# Nanobody recognition of a Sphingobacterium peptidase S24/S26 domain-containing protein: interface contacts and successive mutations

The surface covered by the binder is largely a strand face, bordered by loops and a short helical stretch. It mixes greasy and aromatic side chains with a few charged ones. The target is the Peptidase S24/S26A/S26B/S26C domain-containing protein from Sphingobacterium, and the binder is a nanobody of 118 residues. Structures and binding changes alike are computed, the latter by a model that judges predicted interfaces; nothing here is measured.

Target sequence: MLKLTTTPSKSNVKAKCHYFEAQGNSMNNGKIYNAITDGMVLQCSEVPKDEWSAKIPELIAFSCVFMMYDGDIILKSVYYVSQDCKTITLRSLNSNKKEYPDFEIELANVRTVYIVDKRVI

Starting nanobody sequence: QVQLQESGGGLVQAGGSLRLSCAASGSTDSIYYMGWYRQAPGKEREFVAAILRDGRAFYADSVKGRFTISRDNAKNTVYLQMNSLKPEDTAVYYCAVVNEDELEILYWGQGTQVTVSS

Co-folded model of the target and the binder:
Amino acid sequence: MLKLTTTPSKSNVKAKCHYFEAQGNSMNNGKIYNAITDGMVLQCSEVPKDEWSAKIPELIAFSCVFMMYDGDIILKSVYYVSQDCKTITLRSLNSNKKEYPDFEIELANVRTVYIVDKRVI
Amino acid sequence: QVQLQESGGGLVQAGGSLRLSCAASGSTDSIYYMGWYRQAPGKEREFVAAILRDGRAFYADSVKGRFTISRDNAKNTVYLQMNSLKPEDTAVYYCAVVNEDELEILYWGQGTQVTVSS
């Protein structure tokens, strides 16, 4: 679960960045180099909607934020993209599949897609 | 942990064909993503094509219909068949793979030069 934050980062003022605070352990794989831990602030860049079909397949294996029209904000890794680019299978970095199973979303239900650029502090 | 060796690059006339290969060795049991990227001088590295373990393939718009990606899971090898080559396809081509248990970590090859003359 995520919430939008306005915590500034000087390195990204001109890049039109968005910031999210991660909540919970679904993205905590216990690895120092890429775990996303509870309370971590993420710097993110929006993927323009007219670029989704070209860009989303390139994001396979990377962490993204999906803002859903129903109000949910989802932080997950892109695991698969359907051939027609209409559905995405999302995976948690935490390997506990019983607690954090893979699931599909339909891009028609997504308002905004962000790429996670870096973990801030 | 994963080593990648590209081959098949070279000089070719426009309209010609090349087939790139990339063999993965080391800890290869969990490779689910194999892909090709390219970088022309003075430009950023860009996505070309990728293939997942189940055979789903994705292509950049600039290469659709001309390039075909395939993989041989027994050999842990990915191929890029490049047809109808254009001068703008000139670049160093890099193989990349991702292990399922190491998401966000790309293993890269050293690159192979492809040069398309007009």

Residues are numbered sequentially along each chain, not by an antibody scheme. In the starting model, binder CDR1 places Tyr32 and Tyr33 near target Ile60 and Ala61. CDR2 lays Leu52, Arg56 and Phe58 along target Pro57, Ile60, Tyr80 and Val81. CDR3 supplies most of the remainder, with Glu100 paired to target Arg91 and Glu104 to target Arg119. Each round below applies its mutations to the best design so far, called the reference.

## Round 1: D54Y, V98W, E104M

Binder Asp54 (CDR2) only grazes target Tyr80, and Val98 (CDR3) packs against Ala61. Glu104 (CDR3) does more: it pairs backbone to backbone with Ala61, packs on Phe62, hydrogen-bonds to Ser63 and forms a salt bridge with Arg119. In the D54Y, V98W, E104M variant, predicted recognition of the target is much poorer than in the reference, which is retained. The model offers no dependable placement, so new contacts cannot be listed. Methionine is uncharged and cannot keep the salt bridge, a likely part of the loss, though the three mutations are not separated.

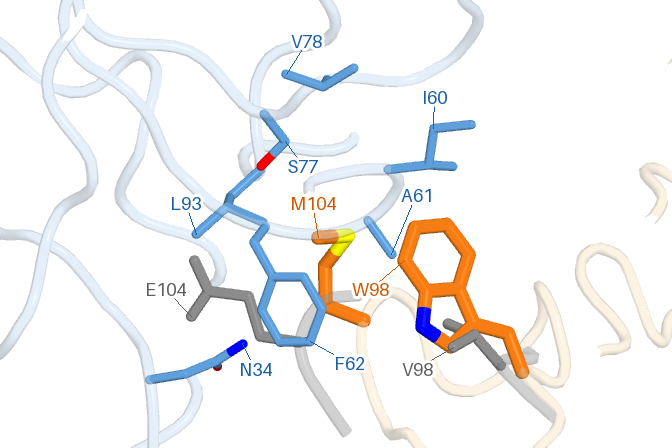
E104M and V98W laid onto the earlier design's pose, near target Asn34, Ala61, Phe62 and Leu93 (old side chains gray, new ones orange, target residues blue). Each close-up shows one of several predicted models, with close polar atoms joined by dashes; the text goes by what most predictions agree on, which may be fewer bonds.

## Round 2: Y32I, L103V, E104T

Binder Tyr32 packs on target Ile60, Ala61 and Tyr79 and hydrogen-bonds to the backbone of Ala61. Leu103 (CDR3) packs on Ala61, Arg91 and Leu93, while its backbone bonds to Asn34. Glu104 has the contacts given above. Affinity annotation (Y32I, L103V, E104T): large predicted decline from the reference, which stays in place. The new side chains have no reliable modelled position. Isoleucine lacks a hydroxyl, so the side-chain hydrogen bond of Tyr32 is probably one casualty among several.

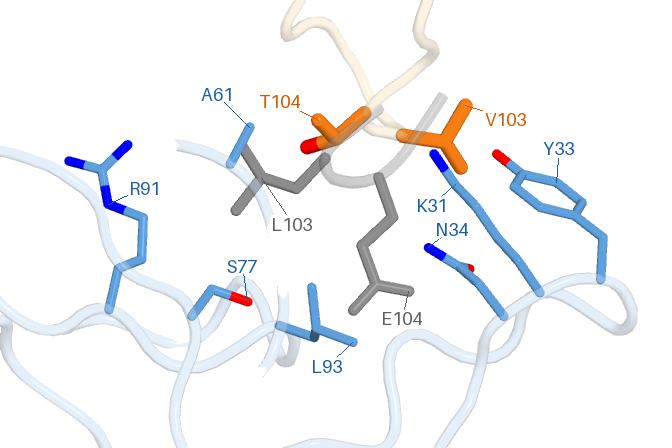
E104T and L103V laid onto the earlier design's pose, near target Asn34, Ala61, Arg91 and Leu93.

## Round 3: E100D

Binder Glu100, in CDR3, hydrogen-bonds to target Tyr79, packs on Tyr79 and Arg91, and forms a salt bridge with Arg91. Next to the reference, the E100D variant is predicted to bind the target about equally well, and the reference is kept. Asp100 retains the hydrogen bond, the salt bridge and the packing on Tyr79, but not the packing on Arg91. Elsewhere, binder Tyr32 gains a hydrogen bond to the backbone of Tyr79, while Ala57 loses its backbone bond to Gln83 and Leu103 its packing on Leu93. The preserved negative charge probably explains why so little changes.

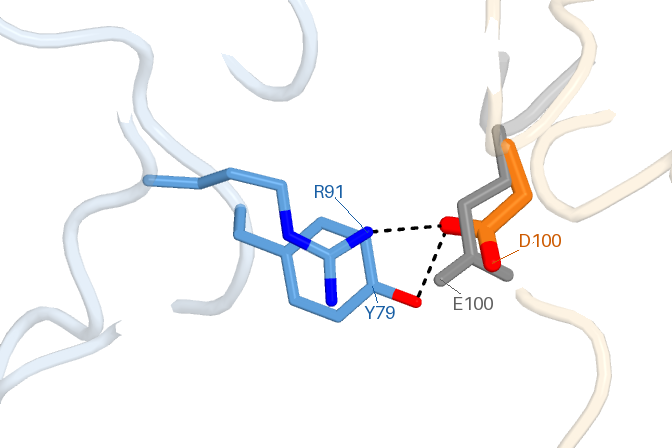
E100D beside target Tyr79 and Arg91.

## Round 4: E104S

This single mutation replaces binder Glu104, with its links to target Ala61, Phe62, Ser63 and Arg119. According to the prediction, E104S makes the binder much worse at holding the target, and the reference stands. No trustworthy arrangement emerges for Ser104. Serine is short and uncharged, so losing the salt bridge with Arg119 is a plausible cause in this sequence.

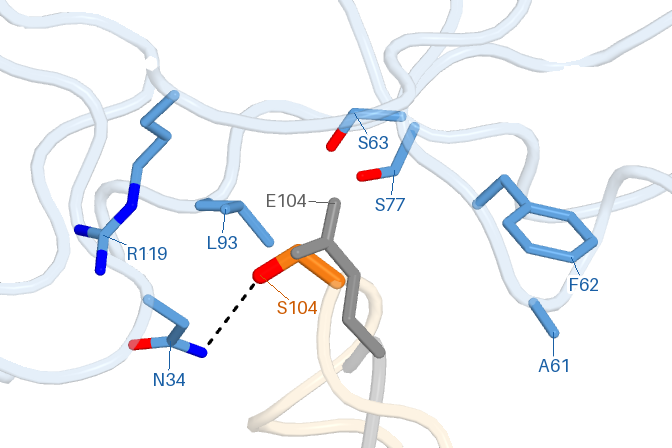
E104S near target Ala61, Phe62, Ser63 and Arg119.

## Round 5: F58G

Binder Phe58, in CDR2, packs on target Pro57, Ile60 and Val81. As a result of F58G, some predicted affinity toward the target is lost: a plain decline, but not one of the largest. The reference is unchanged. The model does not settle on a pose for the variant. Glycine has no side chain with which to fill the space against these three residues, which probably accounts for the loss.

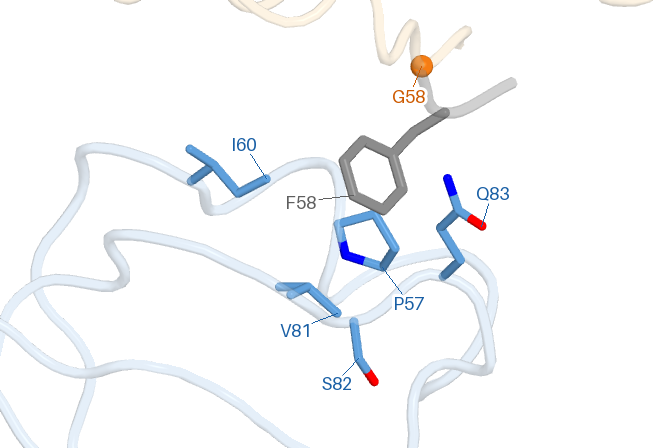
F58G near target Pro57, Ile60 and Val81.

## Round 6: D54Y, F58V, E102K

Asp54 makes only slight contact with target Tyr80, and Glu102 (CDR3) only slight contact with target Lys31. Phe58 is the substantial contact, packing on Pro57, Ile60 and Val81. Following D54Y, F58V and E102K, the modelled complex with the target is far less stable, and the reference remains. Where the new residues would sit is unclear. Lysine at 102 would bring a positive charge towards Lys31, a likely source of repulsion, but its share cannot be told from that of the smaller valine or of D54Y.

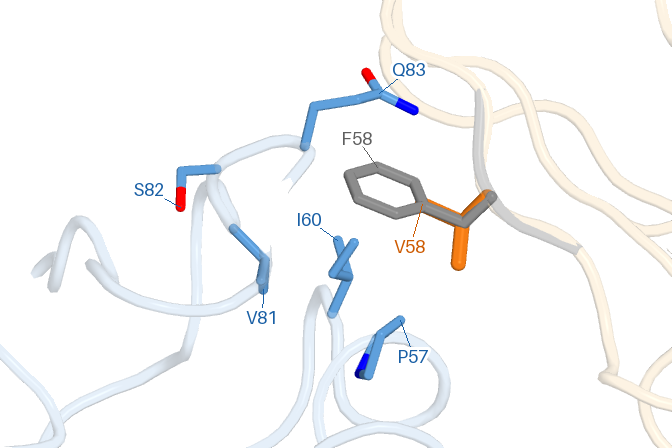
F58V laid onto the earlier design's pose, near target Pro57, Ile60 and Val81.

## Round 7: Y33F, E100Q, L103T

Binder Tyr33 packs on target Ile60. Glu100 engages Tyr79 and Arg91, and Leu103 covers Ala61, Arg91 and Leu93 while its backbone bonds to Asn34. In the Y33F, E100Q, L103T variant, predicted recognition of the target is much poorer than in the reference, which is carried on unaltered. No new contacts can be assigned with confidence. Glutamine has no charge to pair with Arg91, whereas aspartate kept that pairing at little cost. This probably contributes, alongside unknown shares from the other two.

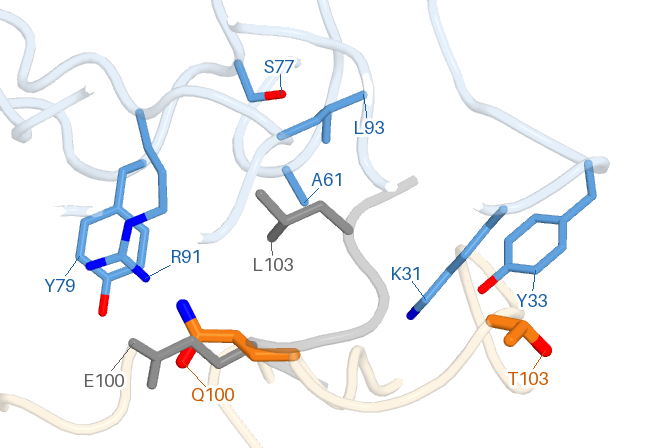
E100Q and L103T laid onto the earlier design's pose, near target Ala61, Tyr79, Arg91 and Leu93.

## Round 8: Y32S, L52S, L103Y

Tyr32 packs on target Ile60, Ala61 and Tyr79, with a hydrogen bond to the backbone of Ala61. Leu52 (CDR2) packs on Ile60 and Tyr80, and Leu103 on Ala61, Arg91 and Leu93. Affinity annotation (Y32S, L52S, L103Y): large predicted decline from the reference, which is not replaced. The prediction gives no firm geometry. Two small, polar serines take over from bulky side chains on a partly greasy surface, which likely weakens packing; the effect of L103Y is not isolated.

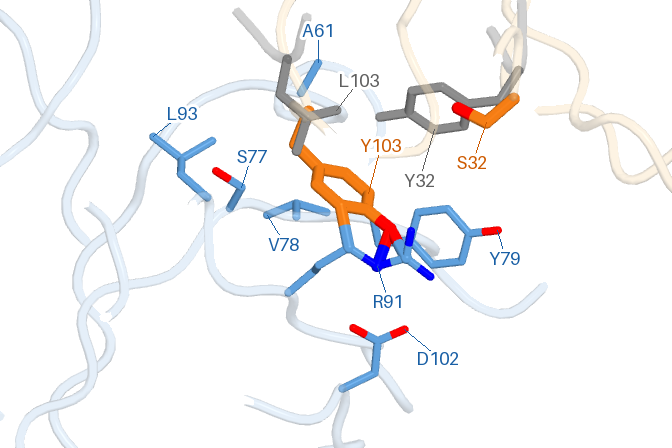
L103Y and Y32S near target Ala61, Tyr79, Arg91 and Leu93.

## Round 9: Y32Q, R53P, F58Y

Tyr32 and Phe58 are both contact residues, the first on target Ile60, Ala61 and Tyr79, the second on Pro57, Ile60 and Val81. Arg53 (CDR2) has no steady target contact. Next to the reference, the Y32Q, R53P, F58Y variant is predicted to bind the target far worse, so the reference holds. Its contacts remain undetermined. Glutamine lacks the aromatic ring of Tyr32, a probable handicap, but the result does not show whether F58Y helps or harms.

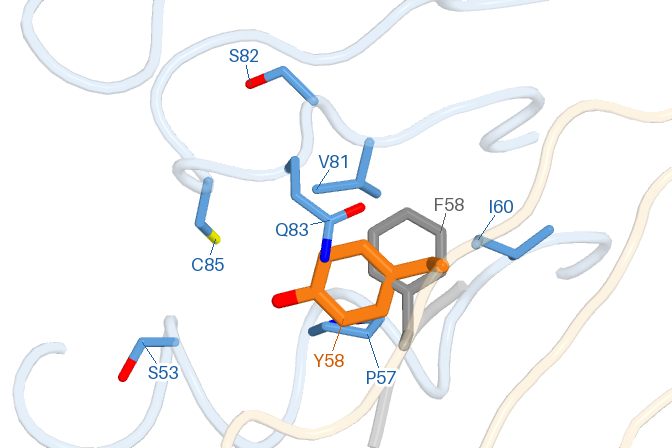
F58Y near target Pro57, Ile60, Val81 and Gln83.

## Round 10: Y32T, Y33H, F58L

Three packing residues change together: Tyr32 on target Ile60, Ala61 and Tyr79, Tyr33 on Ile60, and Phe58 on Pro57, Ile60 and Val81. According to the prediction, Y32T, Y33H and F58L make the binder much worse at holding the target, and none is adopted. The variant has no well-defined pose. Threonine is much smaller than tyrosine, so reduced packing at position 32 is one likely factor.

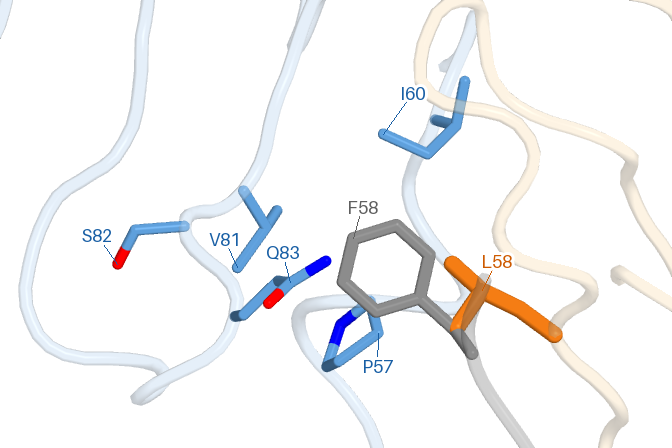
F58L near target Pro57, Ile60 and Val81.

## Round 11: F58Y, L103F, E104S

Phe58 packs on target Pro57, Ile60 and Val81; Leu103 packs on Ala61, Arg91 and Leu93, with a backbone bond to Asn34. Glu104 has its bonds to Ala61 and Ser63, packing on Phe62 and salt bridge with Arg119. As a result of F58Y, L103F and E104S, predicted affinity toward the target is gained, and all three enter the reference.

Tyr58 still packs on Pro57 and Ile60 and now hydrogen-bonds to the backbone of Val81. Phe103 reaches Ala61, Ser77, Val78, Tyr79, Arg91 and Leu93. Ser104 hydrogen-bonds to Asn34 and packs on Leu93, and Tyr32 gains a bond to the backbone of Tyr79. The larger aromatic at 103 probably supplies packing that offsets the lost glutamate contacts, although no single mutation can be credited.

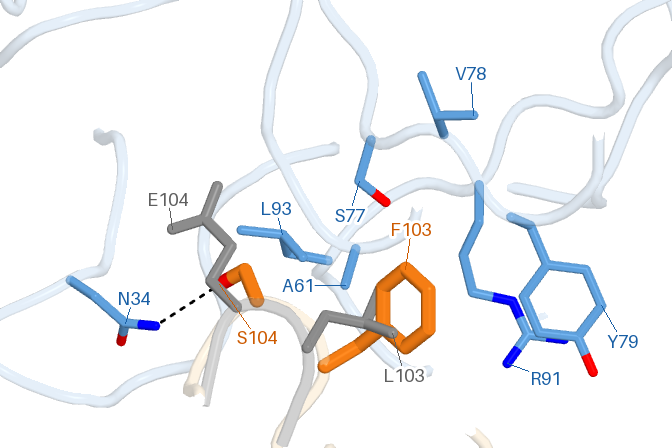
L103F and E104S near target Asn34, Ala61, Val78, Tyr79 and Leu93.

## Round 12: L52E, F103V, I105L

Leu52 packs on target Ile60 and Tyr80. Phe103 spans Ala61, Ser77, Val78, Tyr79, Arg91 and Leu93, and Ile105 (CDR3) packs on Asn34. Following L52E, F103V and I105L, the modelled complex with the target is far less stable, and the reference keeps its three mutations without these. The new contacts cannot be resolved. Valine is much smaller than phenylalanine and probably leaves much of that surface uncovered, but L52E and I105L may also matter.

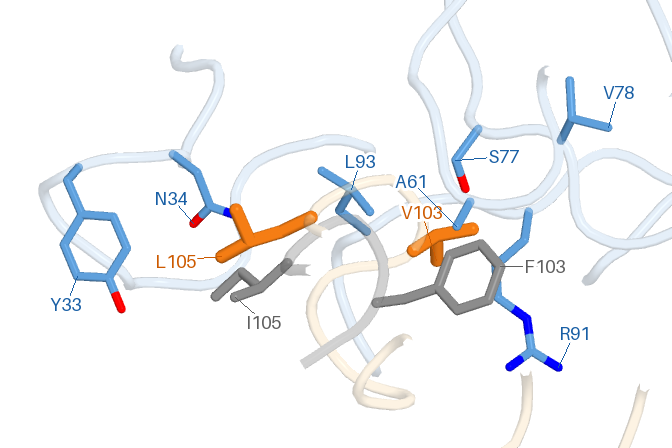
F103V and I105L laid onto the earlier design's pose, near target Tyr33, Asn34, Ala61, Val78 and Leu93.

## Round 13: Y32F, L52F, R56W

In the reference, Tyr32 packs on target Tyr79 and hydrogen-bonds to its backbone. Leu52 packs on Ile60 and Tyr80, and Arg56 (CDR2) packs on and hydrogen-bonds to Tyr80. In the Y32F, L52F, R56W variant, predicted recognition of the target is much poorer than in the reference, which persists. The model finds no convincing pose. Phenylalanine has no hydroxyl, so the Tyr32 hydrogen bond cannot survive; that is a likely but partial explanation.

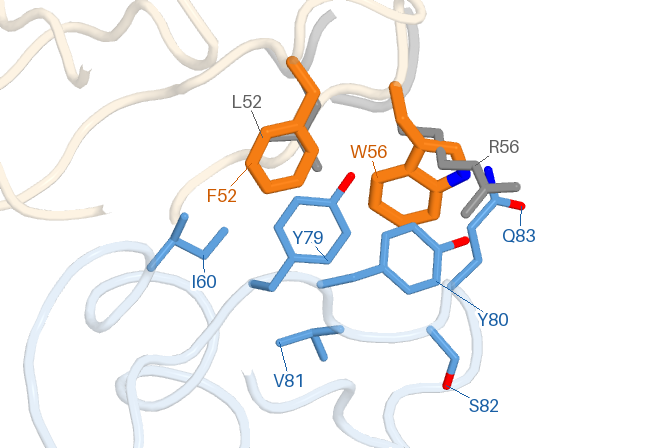
R56W and L52F near target Ile60, Tyr79, Tyr80 and Val81.

## Round 14: R56D

Only binder Arg56 changes here, the residue that packs on target Tyr80 and hydrogen-bonds to it. Affinity annotation (R56D): predicted decline from the reference, which is retained. Asp56 forms a salt bridge with Arg91 instead, and the whole binder adopts a different pose. The reversed charge probably favors the new partner, but the contacts do not fully explain why this arrangement is weaker.

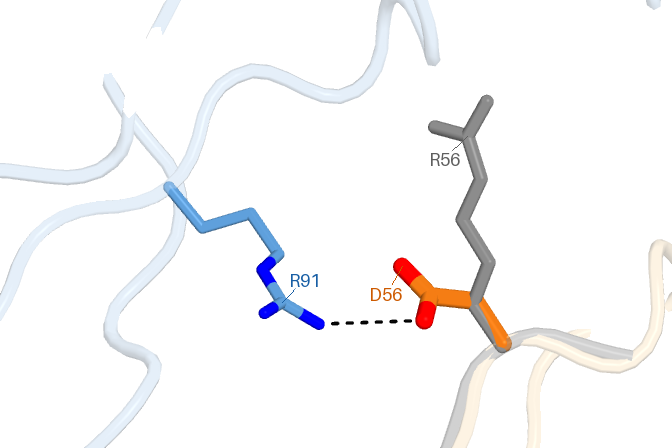
R56D near target Arg91, with the old binder laid onto the new pose.

## Round 15: R53L, R56G, V98I

Arg53 touches target Tyr79 only lightly, Arg56 packs on and hydrogen-bonds to Tyr80, and Val98 packs on Ala61. Next to the reference, the R53L, R56G, V98I variant is predicted to bind the target far worse, and the reference is untouched. Its placement is too uncertain to describe. Glycine at 56 has no side chain to hold Tyr80, a probable loss, while the other two contributions stay unknown.

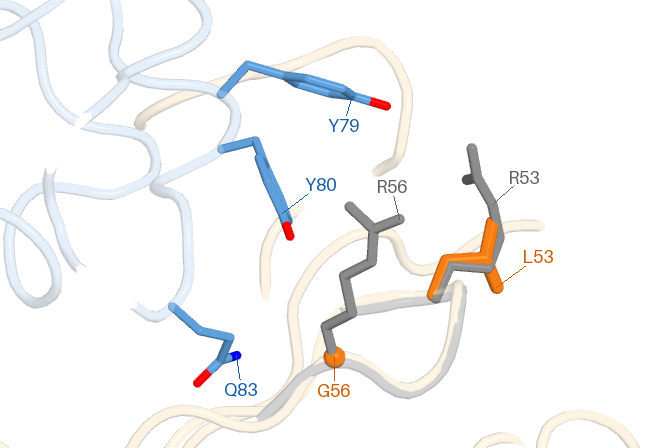
R56G and R53L laid onto the earlier design's pose, near target Tyr79, Tyr80 and Gln83.

## Round 16: I105Y

Binder Ile105, in CDR3, packs on target Asn34. According to the prediction, I105Y makes the binder much better at holding the target, and the mutation joins the reference. Tyr105 packs on target Tyr33. Nearby, binder Tyr33 now also packs on Ala61, and Ser104 exchanges its bond to Asn34 for bonds to the backbone of Ala61 and to Ser63. Aromatic packing between the two tyrosines likely helps, though these modest changes do not fully account for so large a gain.

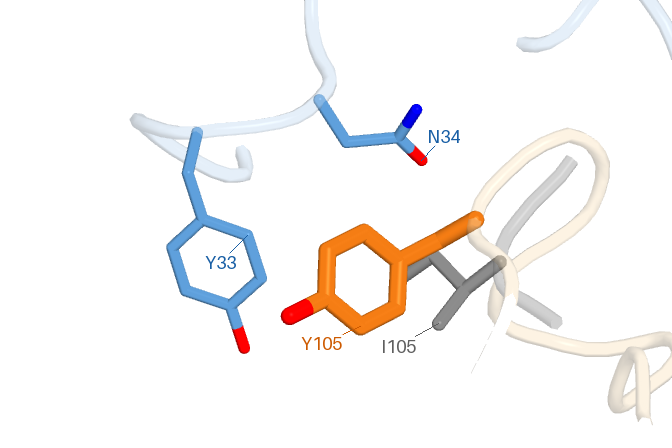
I105Y near target Tyr33 and Asn34.

## Round 17: R56D, E102D, L106F

Arg56 now packs on target Tyr80 and Gln83, with hydrogen bonds to Tyr80 and to the backbones of Val81 and Ser82. Glu102 packs on Lys31, and Leu106 (CDR3) on Phe62. As a result of R56D, E102D and L106F, predicted affinity toward the target is gained, and all three are carried into the reference.

Asp56 keeps the packing and hydrogen bond at Tyr80 but gives up the rest. Asp102 forms a salt bridge with Lys31, packs on it and on target Tyr33, and hydrogen-bonds to Tyr33. Phe106 packs on Ala61 as well as Phe62, while Ser104 loses its bond to Ser63. The new charge pairing and larger aromatic surface probably outweigh the losses, but the mutations are not tested apart.

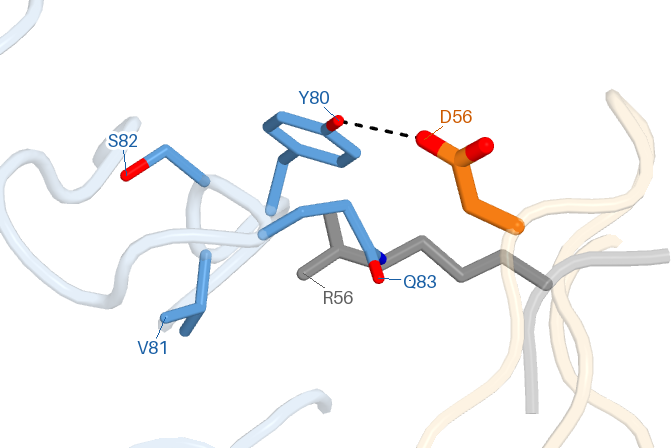
R56D near target Tyr80, Val81, Ser82 and Gln83.

## Overall best design

The design from round 17 is the overall best, with a large predicted improvement over the start and a confidently modelled interface. It carries R56D, F58Y, E102D, L103F, E104S, I105Y and L106F.

Final nanobody sequence: QVQLQESGGGLVQAGGSLRLSCAASGSTDSIYYMGWYRQAPGKEREFVAAILRDGDAYYADSVKGRFTISRDNAKNTVYLQMNSLKPEDTAVYYCAVVNEDDFSYFYWGQGTQVTVSS

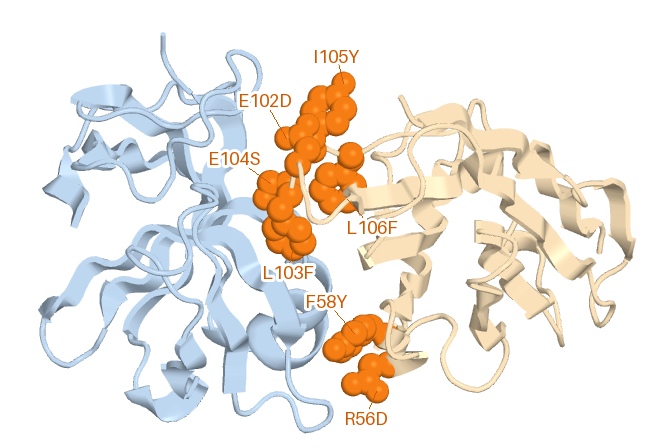
The whole final complex, with the target pale blue, the binder pale orange and side chains that differ from the start shown as orange spheres.

## What this target wants from a binder

The predictions favor a CDR3 rich in aromatics. Phenylalanine at 103 covers target Ala61, Val78, Tyr79 and Leu93, whereas every set with valine, threonine or tyrosine there fares far worse, always in company. Tyrosine at 105, beside target Tyr33, has the clearest support because it was tested alone. Phenylalanine at 106 suits Ala61 and Phe62, but arrives with other changes.

Charge should match the target's basic residues. An acid at 100 serves Arg91, with glutamate and aspartate nearly equivalent; aspartate at 102 appears to suit Lys31, where lysine is a poor prospect.

In CDR1 and CDR2, the predictions favor keeping Tyr32, Tyr33 and Leu52, since every set that alters them declines sharply, though none was changed alone. Position 58 wants an aromatic ring: glycine alone is worse, and tyrosine belongs to the best design.

Context governs two positions. Serine at 104 is costly alone yet accepted beside Phe103 and Tyr58, and aspartate at 56 is unfavorable alone but present in a later gain. Such mutations are best judged again whenever their neighbors change.